How does an antibody hold a surface where greasy side chains sit right beside charged ones? This site, on a putative restriction endonuclease domain-containing protein from Cyanobacteriota, mixes leucine, isoleucine and proline with acidic groups, an arginine and exposed backbone. A binder has to cover the nonpolar parts while leaving the polar ones with partners or water.

The target sequence: MELTAEGDLIIMPPTGGESGIRNSDLNADLVIWNRQTRLGYVFDSSTIFKLPNGAKRSPDVSWVIRERWEALSAEDRRRFPPLCPDFVIELRSETDSLPPLQRKMEEYLANGLRLGWLLDPQTPLAEIYRPDREVETLNFSTQQISPSLSGELVLPEFILDLTSIFHFE

The starting antibody Fv: VH: EVQLLESGGGLVQPGGSLRLSCAASGFTISDDIMAWVRQAPGKGLEWVSLLFVWVGETYYADSVKGRFTISRDNSKNTLFLQMNRLRVEDTAVYFCVRSRRYGPLFSDLWGRGTLVTVSS VL: DIQMTQSPSTLSASVGDRVTMTCRASQTVTILLAWYQQKPGKAPKLLIYQADTLQSGIPSRFSGSGSGTEFTLTISSLQPDDVATYYCQQIYSGRTFGLGTKVEIK

Residues are numbered sequentially along each chain, not by an antibody numbering scheme. All the structures and outcomes here are computed predictions about the interface, and none is a measurement.

At the start, heavy-chain CDR-H2 lies against the target strands carrying Ser148 and Ile159, while CDR-H3 reaches the helix carrying Asp29 and Ile32. The light chain covers target Gln36 to Leu39 and a loop containing Leu153, Pro156 and Glu157. Each design is compared with the working design, the best one so far, which begins as this Fv.

Light-chain Y92E is predicted to bind far worse. The original CDR-L3 tyrosine rests against target Leu153 and Pro156, and the glutamate version yields no reliable binding pose. A negative charge is probably a poor replacement for a ring on this nonpolar patch.

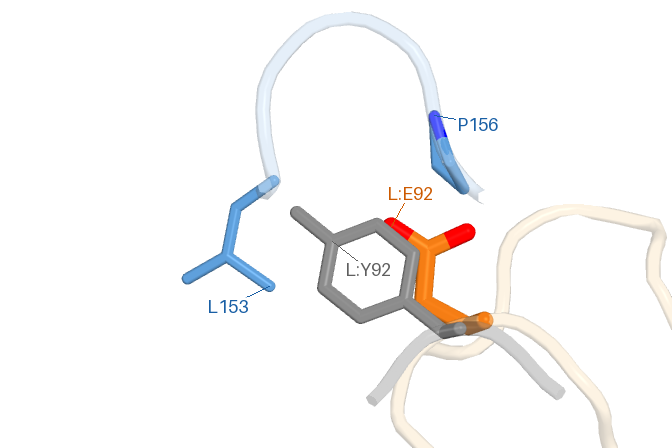
Light-chain Y92E with target Leu153 and Pro156, showing the old side chain in gray, the new one in orange and the target residues in blue. These views use one predicted model apiece and draw its polar contacts as dashes; only those that persist from model to model count as bonds in the text.

With heavy-chain Y102F, predicted affinity is essentially unchanged. Both rings lean on target Ile32 from CDR-H3, so the hydroxyl appears to add little. The tyrosine stays.

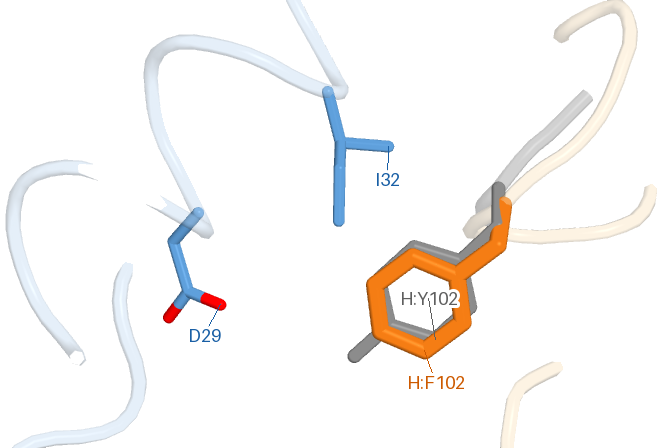
Heavy-chain Y102F with target Asp29 and Ile32.

Light-chain T30Y is expected to be a stronger binder. The CDR-L1 threonine only grazes target Leu39, whereas tyrosine lies against both Leu39 and Ile65. The extra nonpolar coverage seems to outweigh a lost hydrogen bond between light-chain Thr53 and target Arg38. This becomes the working design.

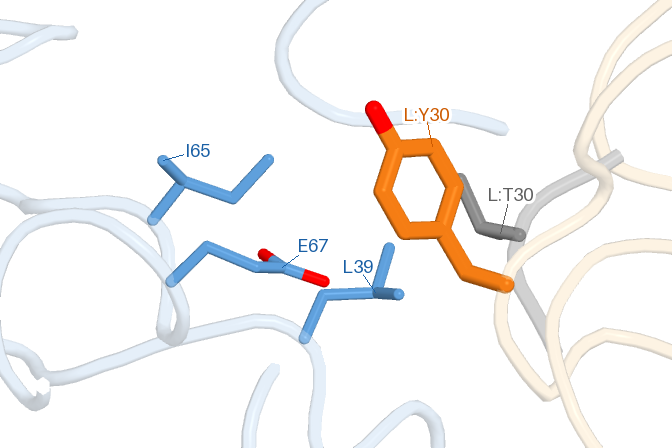
Light-chain T30Y with target Leu39, Ile65 and Glu67.

Heavy-chain V55I is predicted to impair binding severely. Valine nestles among target Ser148, Ile159 and Asp161, but with isoleucine the complex cannot be placed with confidence. The swap adds only one carbon, which suggests a tight space, although there is no dependable structure to confirm a clash.

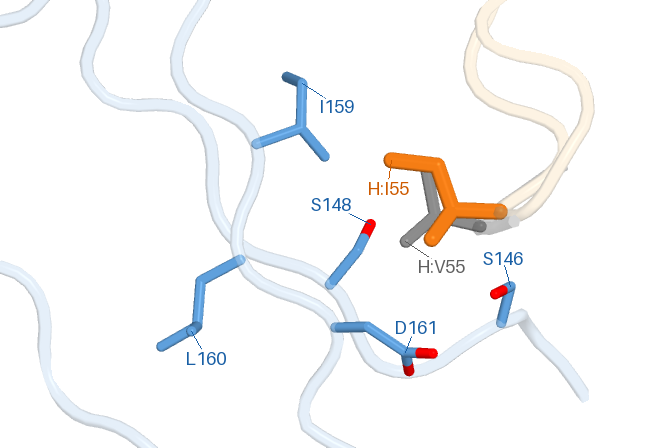
Heavy-chain V55I with target Ser146, Ser148, Ile159, Leu160 and Asp161.

Predicted affinity decreases with light-chain D52S. The CDR-L2 aspartate forms a salt bridge with target Arg38, while the neutral serine makes no lasting contact. Losing that charge pair is the likely cost.

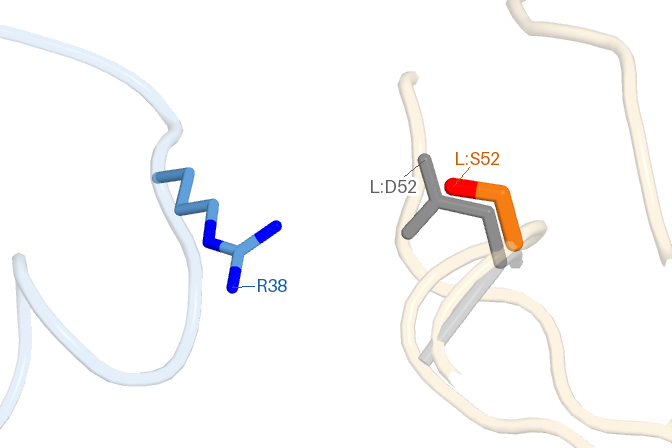
Light-chain D52S with target Arg38.

Next door, light-chain T53V leaves predicted binding about where it was. In the working design the threonine only brushes target Arg38, and the similarly shaped valine does the same. With no hydrogen bond left to lose, the hydroxyl seems dispensable, but the swap is not kept.

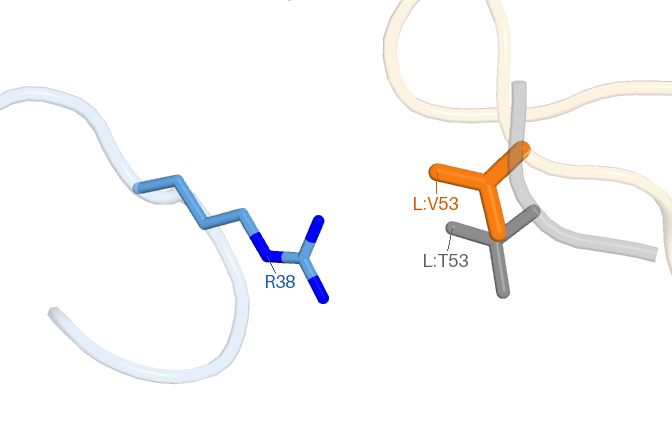
Light-chain T53V with target Arg38.

Heavy-chain G103R is expected to be a much weaker binder. The CDR-H3 glycine sits just within reach of target Gln36, and the arginine design has no trustworthy pose. The loop may lack room for a side chain, or may need the backbone freedom of glycine.

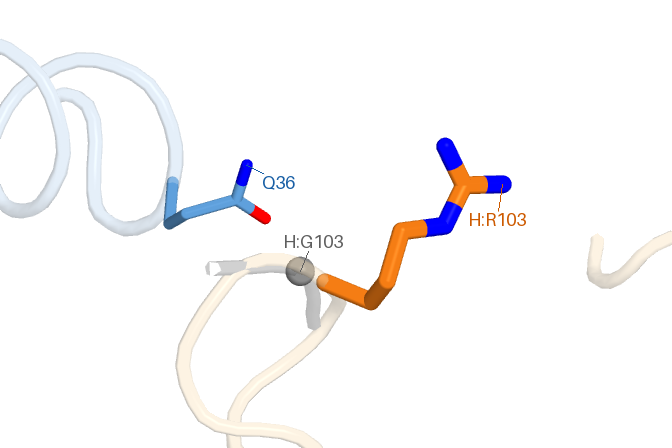
Heavy-chain G103R with target Gln36.

Heavy-chain L105Q is predicted to bind worse. Both side chains only skim target Trp33, Thr37 and Glu157, so their own contacts do not explain the drop. Light-chain Gln50 stops pressing against target Gln36, hinting that the leucine supports its neighbours.

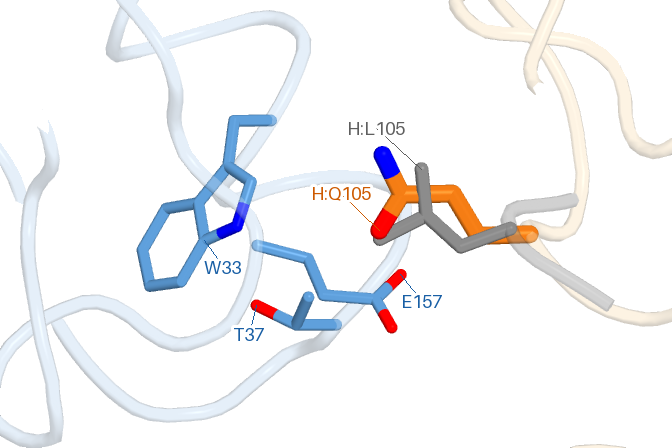
Heavy-chain L105Q with target Trp33, Thr37 and Glu157.

For light-chain Q50Y, predicted affinity holds roughly level. Tyrosine gives up the glutamine's hydrogen bond to the target Gln36 backbone and adds contact with Thr37. Both residues lie against Gln36 and bond to Arg38 through their own backbone. It looks like an even trade, and glutamine is retained.

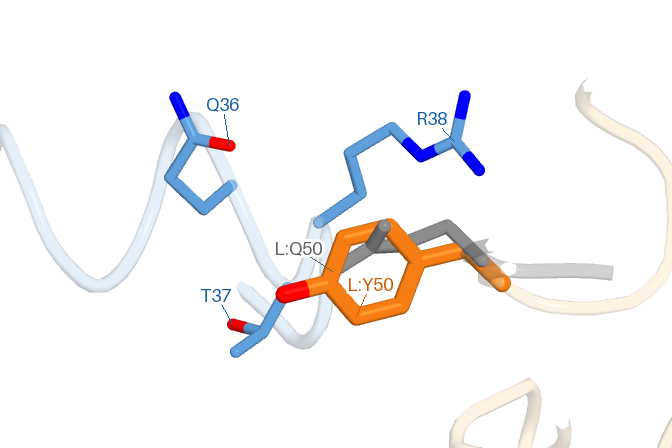
Light-chain Q50Y with target Gln36, Thr37 and Arg38.

Heavy-chain F52Y is predicted to improve binding. The CDR-H2 ring keeps its contact with target Ile159 and now also lies against Glu157 and hydrogen bonds to it. The added hydroxyl apparently finds a partner without sacrificing the nonpolar fit. This swap joins light-chain T30Y in the working design.

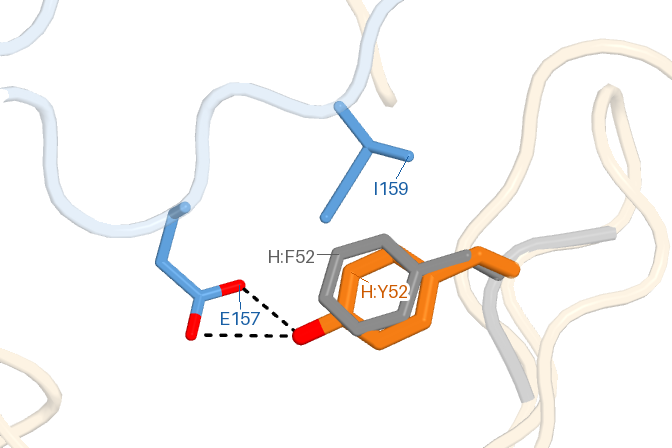
Heavy-chain F52Y with target Glu157 and Ile159.

Light-chain Y92L is expected to be a weaker binder. In the current working design, the tyrosine covers target Leu153 and Pro156 and also hydrogen bonds to the Leu153 backbone. Leucine keeps only the proline contact. Taken with the glutamate result, this suggests the spot needs the reach and polar tip of tyrosine as well as a greasy surface.

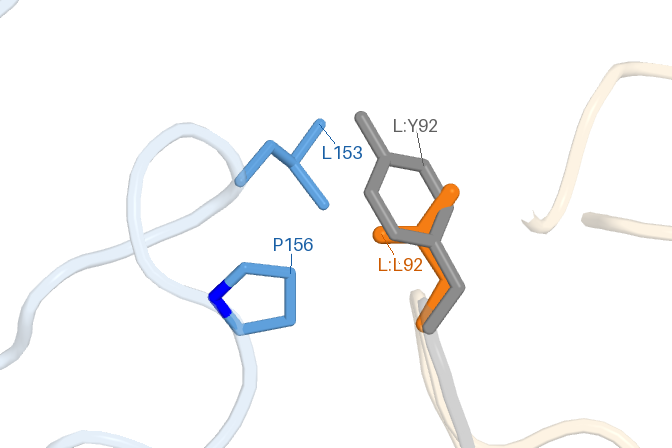
Light-chain Y92L with target Leu153 and Pro156.

Predicted affinity decreases sharply with heavy-chain W54P. Tryptophan lies against target Ile159 and hydrogen bonds to its backbone, whereas proline does neither and only just reaches Asp161. Heavy-chain Val55 also loses Ile159, and heavy-chain Arg101 loses its salt bridge to target Asp29. Proline may be distorting the loop as well as removing an anchor.

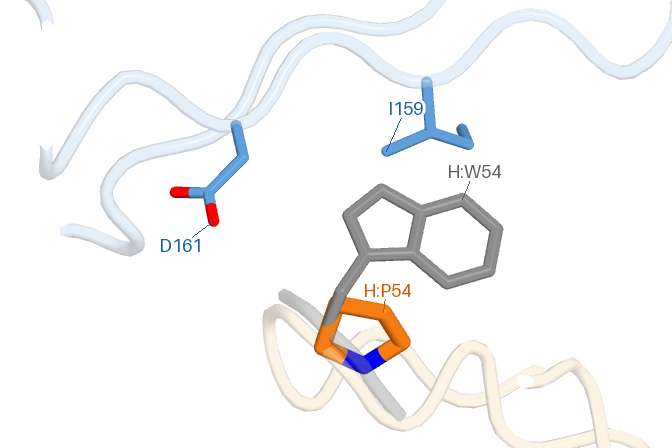
Heavy-chain W54P with target Ile159 and Asp161.

Light-chain D52W is predicted to impair binding. The salt bridge to target Arg38 gives way to a glancing contact, and light-chain Gln50 loses both its fit against target Gln36 and its backbone bond to Arg38. Since a small and a large neutral replacement both fall short, the charge is probably what counts.

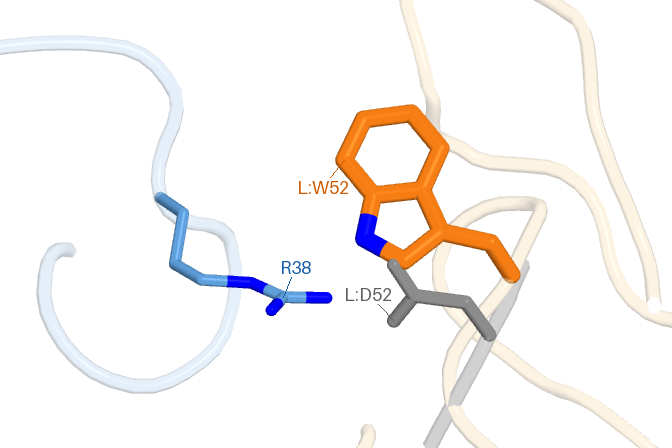
Light-chain D52W with target Arg38.

With heavy-chain E57R, predicted affinity increases. Glutamate hydrogen bonds to target Ser148. Arginine does too, but it also bonds to that residue's backbone and lies against Ile159, although light-chain Gln50 eases off target Gln36. The long side chain plausibly serves both polar and nonpolar partners, and a positive charge may suit a surface near target Glu157 and Asp161. The working design takes on this swap.

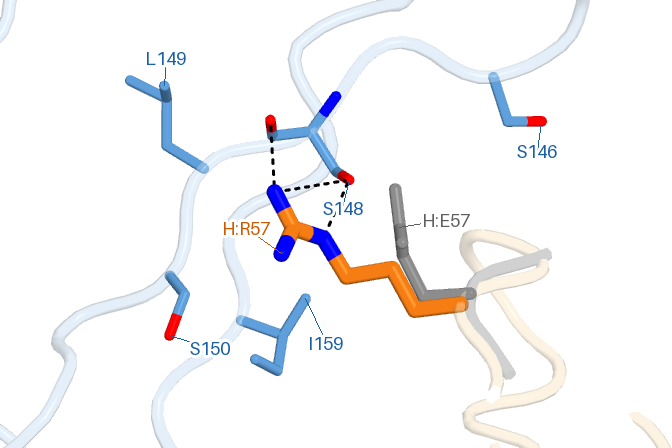
Heavy-chain E57R with target Ser146, Ser148, Leu149, Ser150 and Ile159.

Light-chain S93F is predicted to bind about equally well. Phenylalanine settles against target Leu153, which the serine hardly reaches, yet the new contact brings no clear gain. Perhaps light-chain Tyr92 already covers the useful part of that leucine. Serine stays.

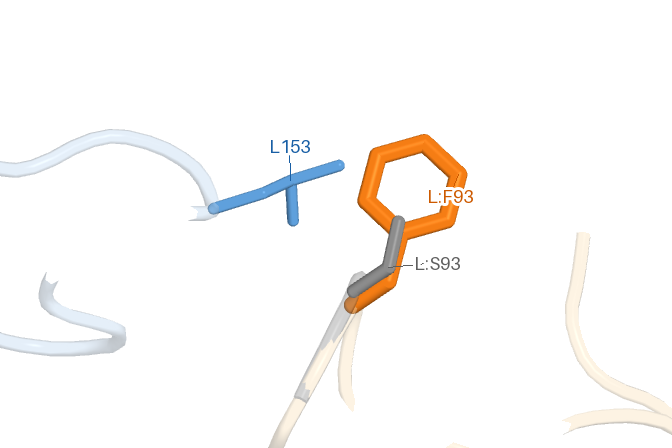
Light-chain S93F with target Leu153.

Heavy-chain G103N is predicted to bind worse. Asparagine makes fuller contact with target Gln36, and nearby heavy-chain residues pick up interactions: Tyr102 hydrogen bonds to target Asp29, Pro104 meets Glu157 and Leu105 meets Thr37. However, light-chain Tyr30, Ile31 and Leu32 lose their hold on target Leu39, Arg38 and Thr37, respectively. A side chain here seems to shift the antibody at the expense of CDR-L1, which would also fit the arginine result.

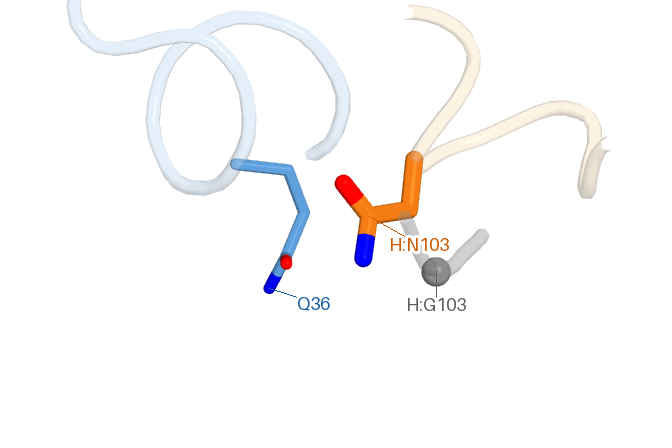
Heavy-chain G103N with target Gln36.

Heavy-chain Y102Q makes no real difference to predicted affinity. Glutamine still rests on target Ile32, and light-chain Tyr30 gains a contact with target Glu67. As with phenylalanine, the Ile32 contact survives, so this position apparently needs neither the hydroxyl nor the ring. The working design is unchanged.

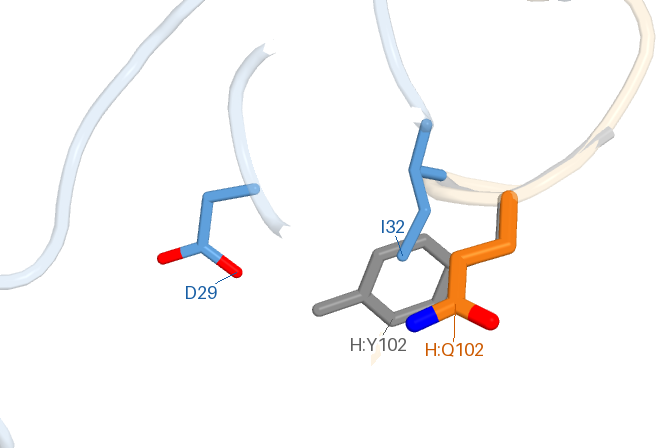
Heavy-chain Y102Q with target Asp29 and Ile32.

The best design overall combines light-chain T30Y with heavy-chain F52Y+E57R. It has a confidently modelled interface and is expected to be a far stronger binder than the starting Fv.

Its sequence: VH: EVQLLESGGGLVQPGGSLRLSCAASGFTISDDIMAWVRQAPGKGLEWVSLLYVWVGRTYYADSVKGRFTISRDNSKNTLFLQMNRLRVEDTAVYFCVRSRRYGPLFSDLWGRGTLVTVSS VL: DIQMTQSPSTLSASVGDRVTMTCRASQTVYILLAWYQQKPGKAPKLLIYQADTLQSGIPSRFSGSGSGTEFTLTISSLQPDDVATYYCQQIYSGRTFGLGTKVEIK

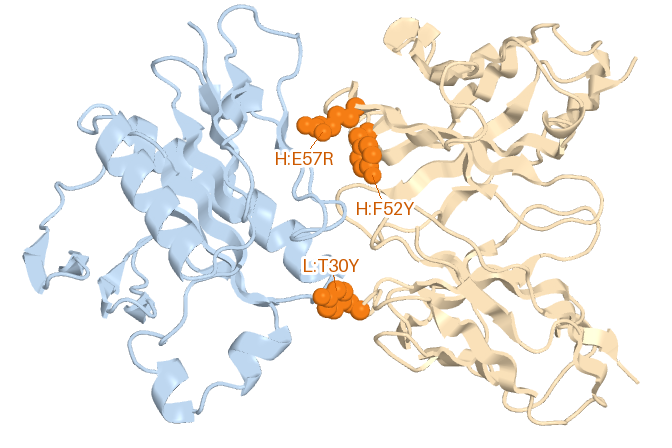
The whole final complex, with the target in pale blue, the antibody in pale orange and the side chains that differ from the start as orange spheres.

So what does this target want? Around its Ile159, the predictions favor CDR-H2 side chains that combine nonpolar contact with a hydrogen bond: heavy-chain Tyr52 reaching target Glu157, Trp54 reaching the Ile159 backbone and Arg57 reaching Ser148. Among them, heavy-chain position 55 is best left as the compact valine.

On the light chain, the predictions favor tyrosine at 30 over target Leu39 and Ile65, tyrosine at 92 over Leu153 and Pro156, and aspartate at 52 opposite Arg38. Light-chain Ile31, Leu32 and the salt bridge from Arg95 to target Glu157 also contribute contacts, though no swap tests them. Heavy-chain 102 and light-chain 50, 53 and 93 tolerate the replacements tried, with no clear benefit.

The predictions argue against extra bulk at heavy-chain 55 or Gly103, proline in place of heavy-chain Trp54, and a polar substitute for heavy-chain Leu105. They also disfavor neutralizing light-chain Asp52 or replacing light-chain Tyr92, especially with an acid. The favored swaps extend a residue's reach while preserving the contact it already makes.